Shaping a minibinder against an MqsA family antitoxin

A tyrosine projects from a loop of our target, beside a beta strand that runs into a helix. The target is a type II toxin-antitoxin system MqsA family antitoxin from the Telluria group, possibly just one domain of it, and the binder is a 70-residue miniprotein. All structures and outcomes here come from computational prediction, and real binding may differ.

Target: MDGKQKPPSSSDSTTSPSSSSPSTLFDARCAYCGEAGLEVRRVTRHFGRNEHLLLIENIPLYHCPHCAADYFSAQTMHEIERIKSQRLTLAVPRSVPIAEFRS

Starting binder: QNKAIIYIIELEVNGKIYRMRLIITPGEVFLIVRNIKEISDEILDLRWKIAKKIIKNKFKEKYFRIIIKQ

That tyrosine is the target's Tyr32. The binder's third strand pairs with the target backbone from Asp70 to Ala74, the following loop reaches target Arg45, and the binder's first helix lies against the target's helix. Each round mutates the binder and is compared with the parent, the best design so far.

In round 1, Ile32Val is expected to help. Binder position 32, on the pairing strand, rests against target Tyr32 and Tyr71 with either side chain. The contacts do not explain the gain, though valine, a methyl group smaller, may fit these rings more easily. This variant becomes the parent.

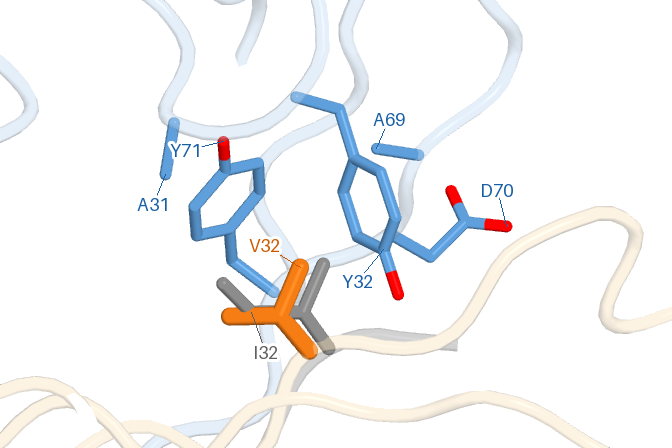
Ile32Val near target Tyr32 and Tyr71, with the old side chain in gray, the new one in orange and target residues in blue. In every panel, a dashed line is a polar contact in that particular model; the text goes by what most predictions agree on, which may be fewer bonds.

Round 2, Val33Lys/Asp41Asn, gives a large predicted loss. Binder Val33 makes a backbone hydrogen bond with target Asp70 and leans on Phe72, whereas lysine keeps neither contact. In the binder's helix, Asn41 stays against target Phe47 but trades a bond to Gly48 for bonds to Arg45 and His46. Weaker strand pairing is a plausible cause, but the two mutations cannot be separated.

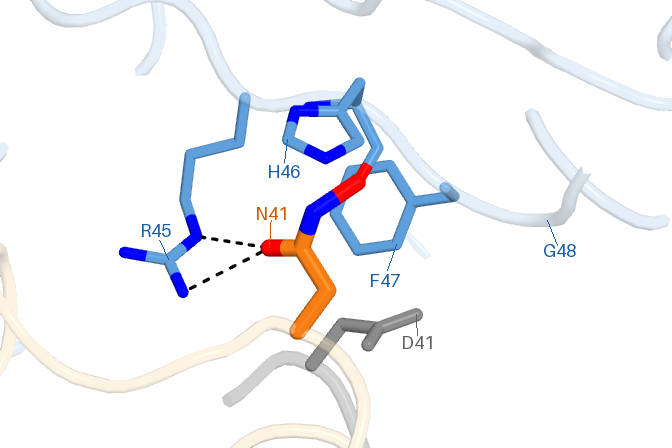
Asp41Asn with target Arg45, His46, Phe47 and Gly48.

With Leu31Tyr in round 3, predicted affinity decreases sharply. This strand residue keeps its backbone pairing with target Phe72, and the new ring reaches Met77, but binder Val33 loses its packing against Phe72. The bulkier side chain may crowd its neighbours.

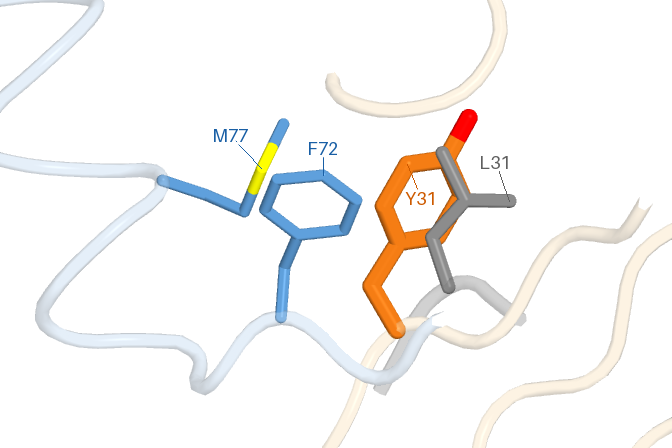
Leu31Tyr beside target Phe72 and Met77.

Round 4 brings Val33Ala/Ile36Leu, a predicted gain. Binder Ala33 gives up contact with target Phe72 but preserves the backbone bond to Asp70. In the loop, Leu36 still covers Phe72 and moves its backbone bond from Arg45 to Asp70. The binder shifts, and its Lys37 now bonds through the backbone to both Arg45 and Asp70 while touching Leu61. The loop seems better seated, and both mutations are carried forward.

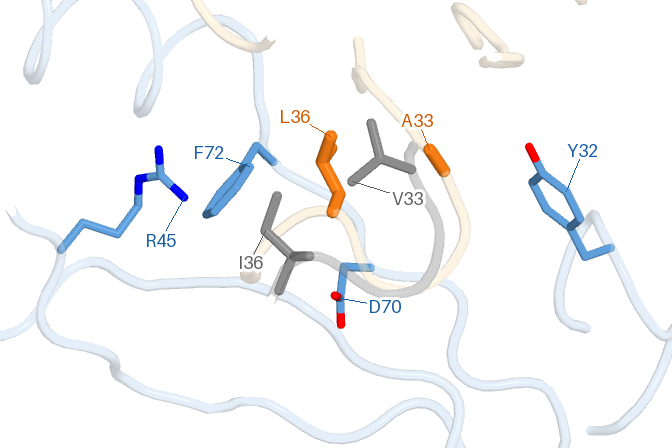
Val33Ala/Ile36Leu with target Arg45, Asp70 and Phe72.

Lys3Pro, in round 5, leaves predicted affinity essentially unchanged. Neither residue makes lasting contact with the target from this loop near the binder's N terminus. The parent stays.

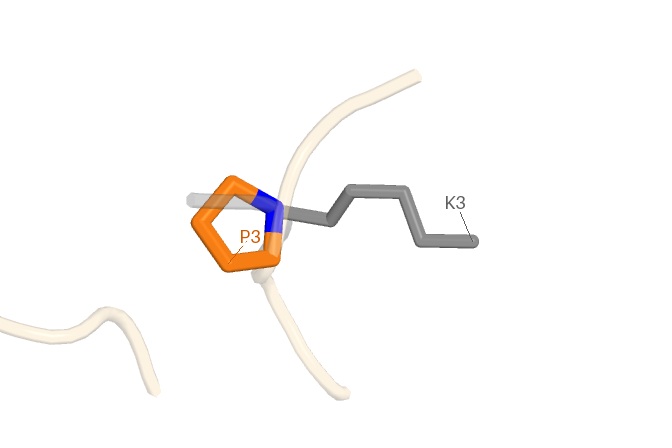
Lys3Pro, with no target residue near enough to be drawn.

Round 6, Thr25Glu/Val29Leu/Ala33Asn/Arg34Met, is expected to hurt badly. Binder position 25 is off the interface, but the others lie on the pairing strand. Leu29 and Asn33 lose the backbone bonds to target Ala74 and Asp70. Met34 only grazes Tyr32, where arginine packed and also bonded to the backbone of Cys67. The binder shifts, apparently loosened at both ends of the strand.

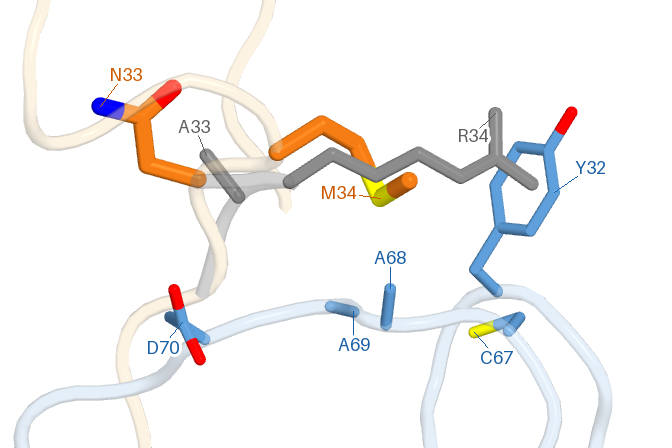
Ala33Asn and Arg34Met near target Tyr32, Cys67 and Asp70.

A large predicted loss follows Arg21Tyr/Arg34Ala/Leu36Glu/Leu44Pro in round 7. No reliable bound arrangement emerges, so we can reason only from the parent. Both binder arginines flanking target Tyr32 are removed, an acid replaces the leucine beside target Asp70, and a helix-breaking proline replaces the leucine against Met77. Any of these could contribute.

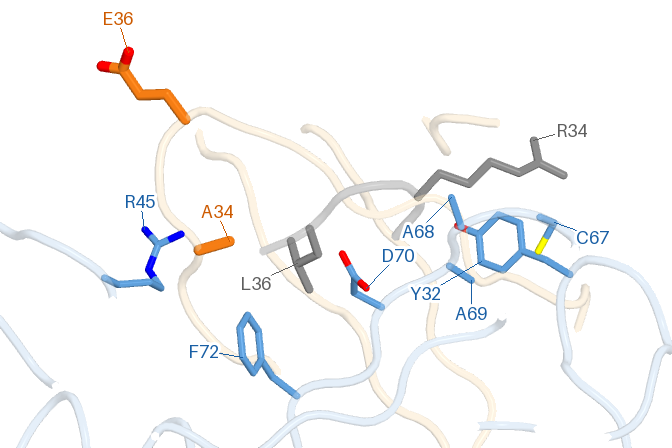
Arg34Ala and Leu36Glu, laid onto the parent's pose, near target Tyr32, Asp70 and Phe72.

For round 8, Glu28Ile/Val29Thr/Phe30Trp/Leu31Asn, predicted affinity falls steeply. Binder Thr29 and Asn31 keep their strand pairing, and Ile28 gains target Thr24. Trp30 retains the phenylalanine's partners, target Tyr62, Tyr71 and Ser73, and adds Leu25, Phe26 and Phe72. Binder Lys37, however, loses bonding and packing with Asp70. Making two hydrophobic strand residues polar may also be costly. More contact need not mean a better design.

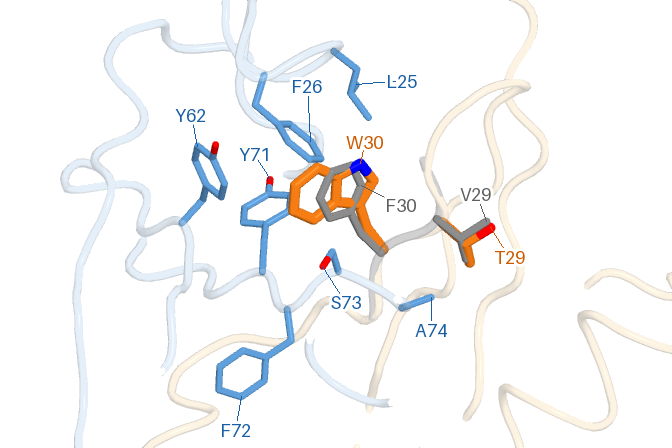
Val29Thr and Phe30Trp with target Phe26, Tyr62, Tyr71 and Ala74.

Round 9 tests Ile23Ala/Thr25Ala/Phe30Leu/Asp41Glu, which is expected to hurt considerably. Binder positions 23 and 25 have little or no contact to lose, and Glu41 preserves the salt bridge to target Lys84. Leu30 touches Leu25 but no longer reaches Tyr62, while the binder's loop loses backbone bonds to Ala68 and Asp70. Leucine may fill this aromatic patch less well, although that mutation is not isolated.

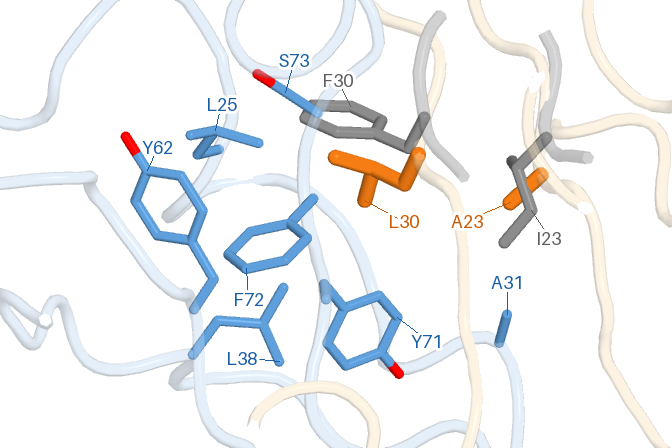
Ile23Ala and Phe30Leu near target Leu25, Ala31, Tyr62 and Tyr71.

Leu31Tyr/Trp48Thr produces a large predicted loss in round 10. In the binder's helix, Trp48 spans target Ala74, Met77 and His78 and hydrogen bonds to Glu81. Threonine merely brushes Met77. Binder Tyr31 touches Ala74 and Met77 in the shifted complex, but apparently cannot stand in for the indole. Since Leu31Tyr was unfavorable alone, we cannot tell the tryptophan's share.

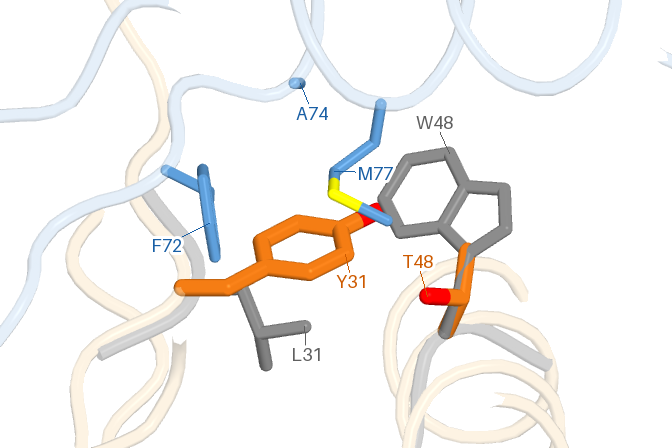
Leu31Tyr/Trp48Thr with target Phe72, Ala74 and Met77, the old binder laid onto the new pose.

In round 11, Phe30Asp/Arg34Lys/Leu36Tyr/Ile39Met greatly decreases predicted affinity. The variant cannot be placed on the target with confidence. Judging from the parent, binder Asp30 would put a charge against target Tyr62 and Tyr71, where burying it should be expensive. The other mutations alter the residues meeting Cys67, Phe72 and Arg45, so the cause remains open.

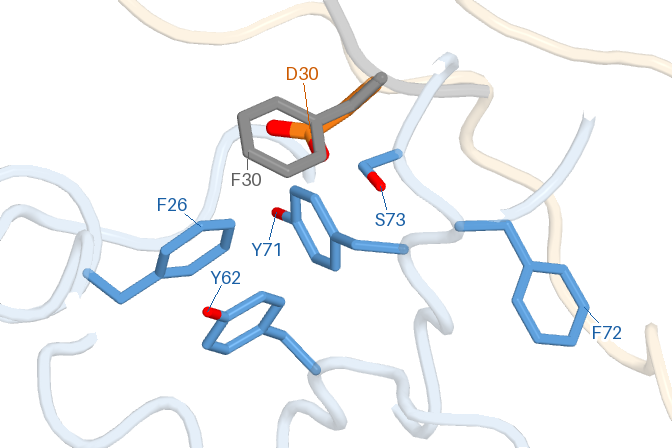
Phe30Asp, laid onto the parent's pose, among target Tyr62, Tyr71 and Ser73.

Round 12, Lys37Asn, is predicted to be about neutral. The binder's lysine forms a salt bridge with target Asp70 but sits near the positive Arg41. Asparagine gives up both attraction and repulsion, keeps the backbone bonds to Arg45 and Asp70, and adds contact with Val43 and Phe72 and a further bond to Arg45. These effects may cancel, and the parent keeps lysine.

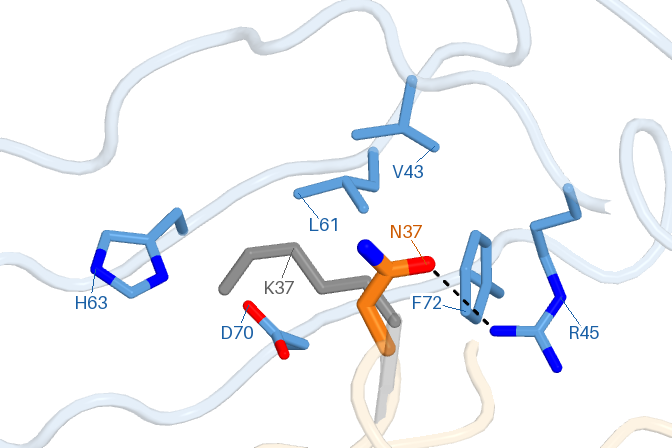
Lys37Asn with target Val43, Arg45, Leu61, Asp70 and Phe72.

Predicted affinity increases in round 13 with Ile8Lys/Asn14Asp/Ile17Val/Ile39Val. Only binder position 39, in the loop, touches the target, and it keeps the same backbone bond to Arg45. The contacts offer no explanation, though an effect on the binder's own fold is possible. All four mutations pass into the new parent.

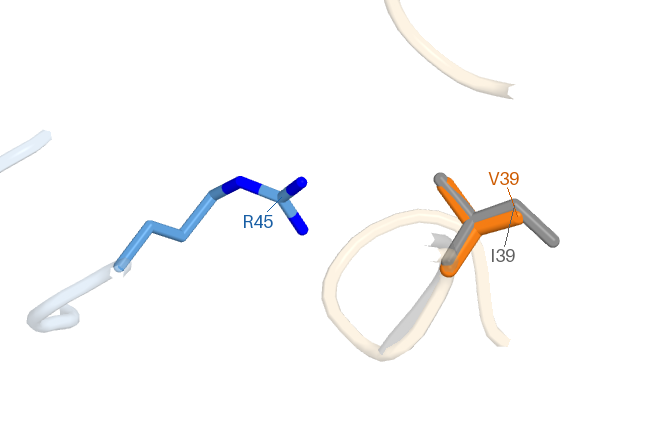
Ile39Val beside target Arg45.

Round 14, Arg19Asn/Arg21Ile/Val32Ile/Ser40Gly, is a large predicted loss. Binder positions 19 and 40 hardly meet the target. On the second strand, Ile21 still touches target Tyr32 but cannot donate arginine's hydrogen bond to the backbone of Ala31. Ile32 lacks the backbone bond that valine makes to Tyr32 in this parent. The binder shifts and its Lys37 loses its backbone bonds. The result agrees with round 1 without isolating position 32.

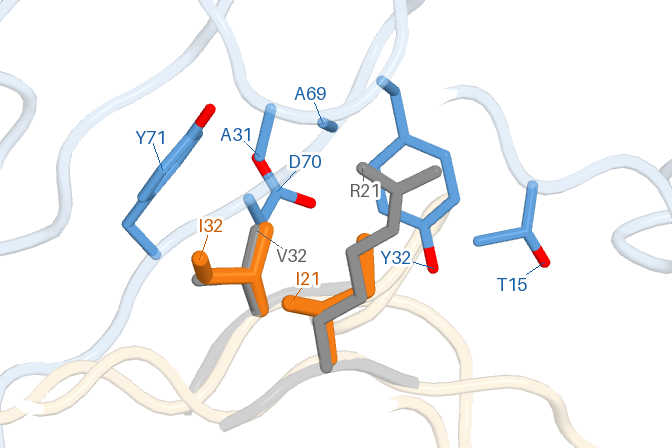
Arg21Ile and Val32Ile near target Ala31, Tyr32 and Tyr71, the old binder laid onto the new pose.

Arg21Glu/Leu36Ala, in round 15, is expected to hurt substantially. Binder Glu21 bonds to target Tyr32 in place of Ala31. Ala36 makes backbone bonds to Arg45 and Asp70 but is too short to cover Phe72, and binder Lys37 loses bonding and packing with Asp70. The new polar contacts seem a poor exchange.

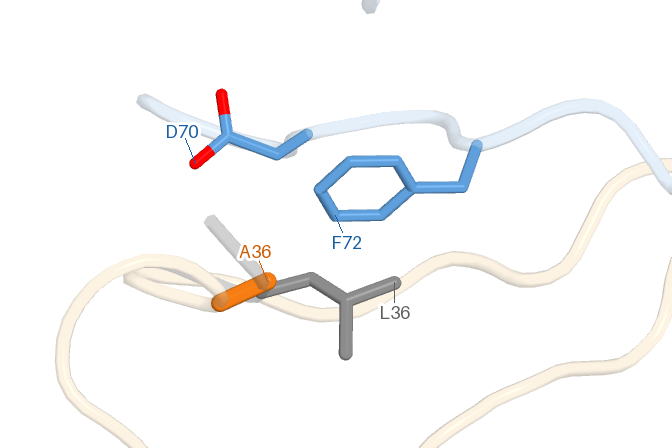
Leu36Ala with target Asp70 and Phe72.

In round 16, Arg21Tyr/Ala33Glu lowers predicted affinity markedly. Binder Tyr21 lies against target Tyr32 without the bond to Ala31. Glu33 keeps its strand pairing but brings a negative charge near target Asp70. The binder shifts, and its Asn35 and Leu36 lose backbone bonds to Ala68 and Asp70. Charge repulsion, the missing arginine or both may be responsible.

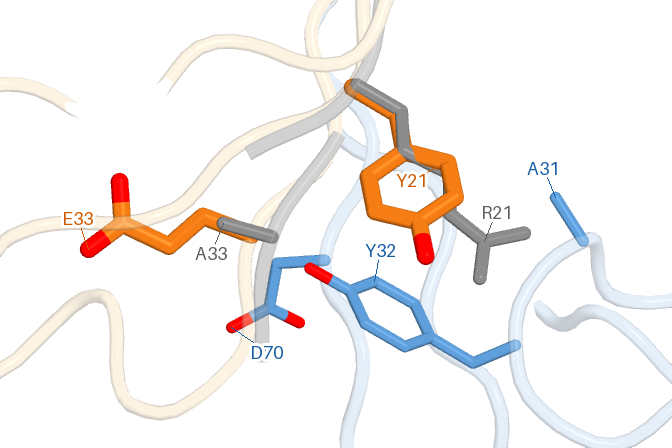
Arg21Tyr/Ala33Glu near target Ala31, Tyr32 and Asp70.

The best design overall comes from round 13 and carries Ile8Lys/Asn14Asp/Ile17Val/Val33Ala/Ile32Val/Ile36Leu/Ile39Val. It is predicted to bind far better than the start, with a confidently modelled interface.

Final binder: QNKAIIYKIELEVDGKVYRMRLIITPGEVFLVARNLKEVSDEILDLRWKIAKKIIKNKFKEKYFRIIIKQ

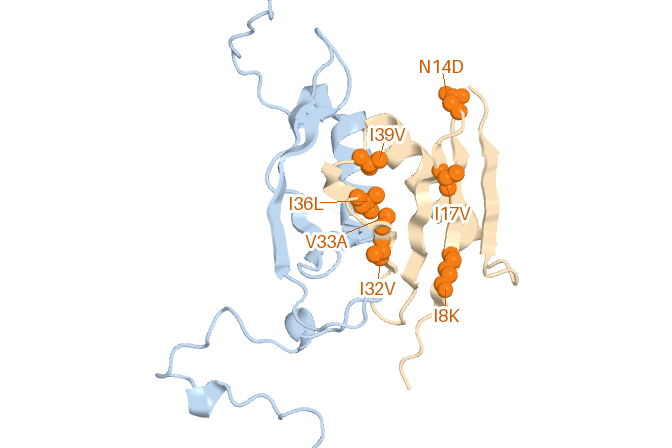
The whole final complex, with the target in pale blue, the binder in pale orange and side chains that differ from the start as orange spheres.

The predictions favor a binder whose strand and loop follow the target backbone from Ala68 to Ala74, with further backbone bonds to Arg45. Along that strand they favor compact nonpolar residues: Val29, Leu31, Val32 and Ala33. Binder Phe30 suits target Tyr62 and Tyr71, and Leu36 covers Phe72. Binder Arg21 and Arg34 flank target Tyr32 and bond to the backbone nearby, while position 37 accepts lysine or asparagine. On the helix, the favored design sets Leu44 and Trp48 against target Met77, and pairs Asp41 and Lys52 with target Lys84 and Glu81.

The predictions argue against tyrosine at binder position 31. Less certainly, because these mutations came in groups, they disfavor polar or charged residues at 33, trimming Leu36 or Trp48, and replacing Phe30, Arg21 or Arg34.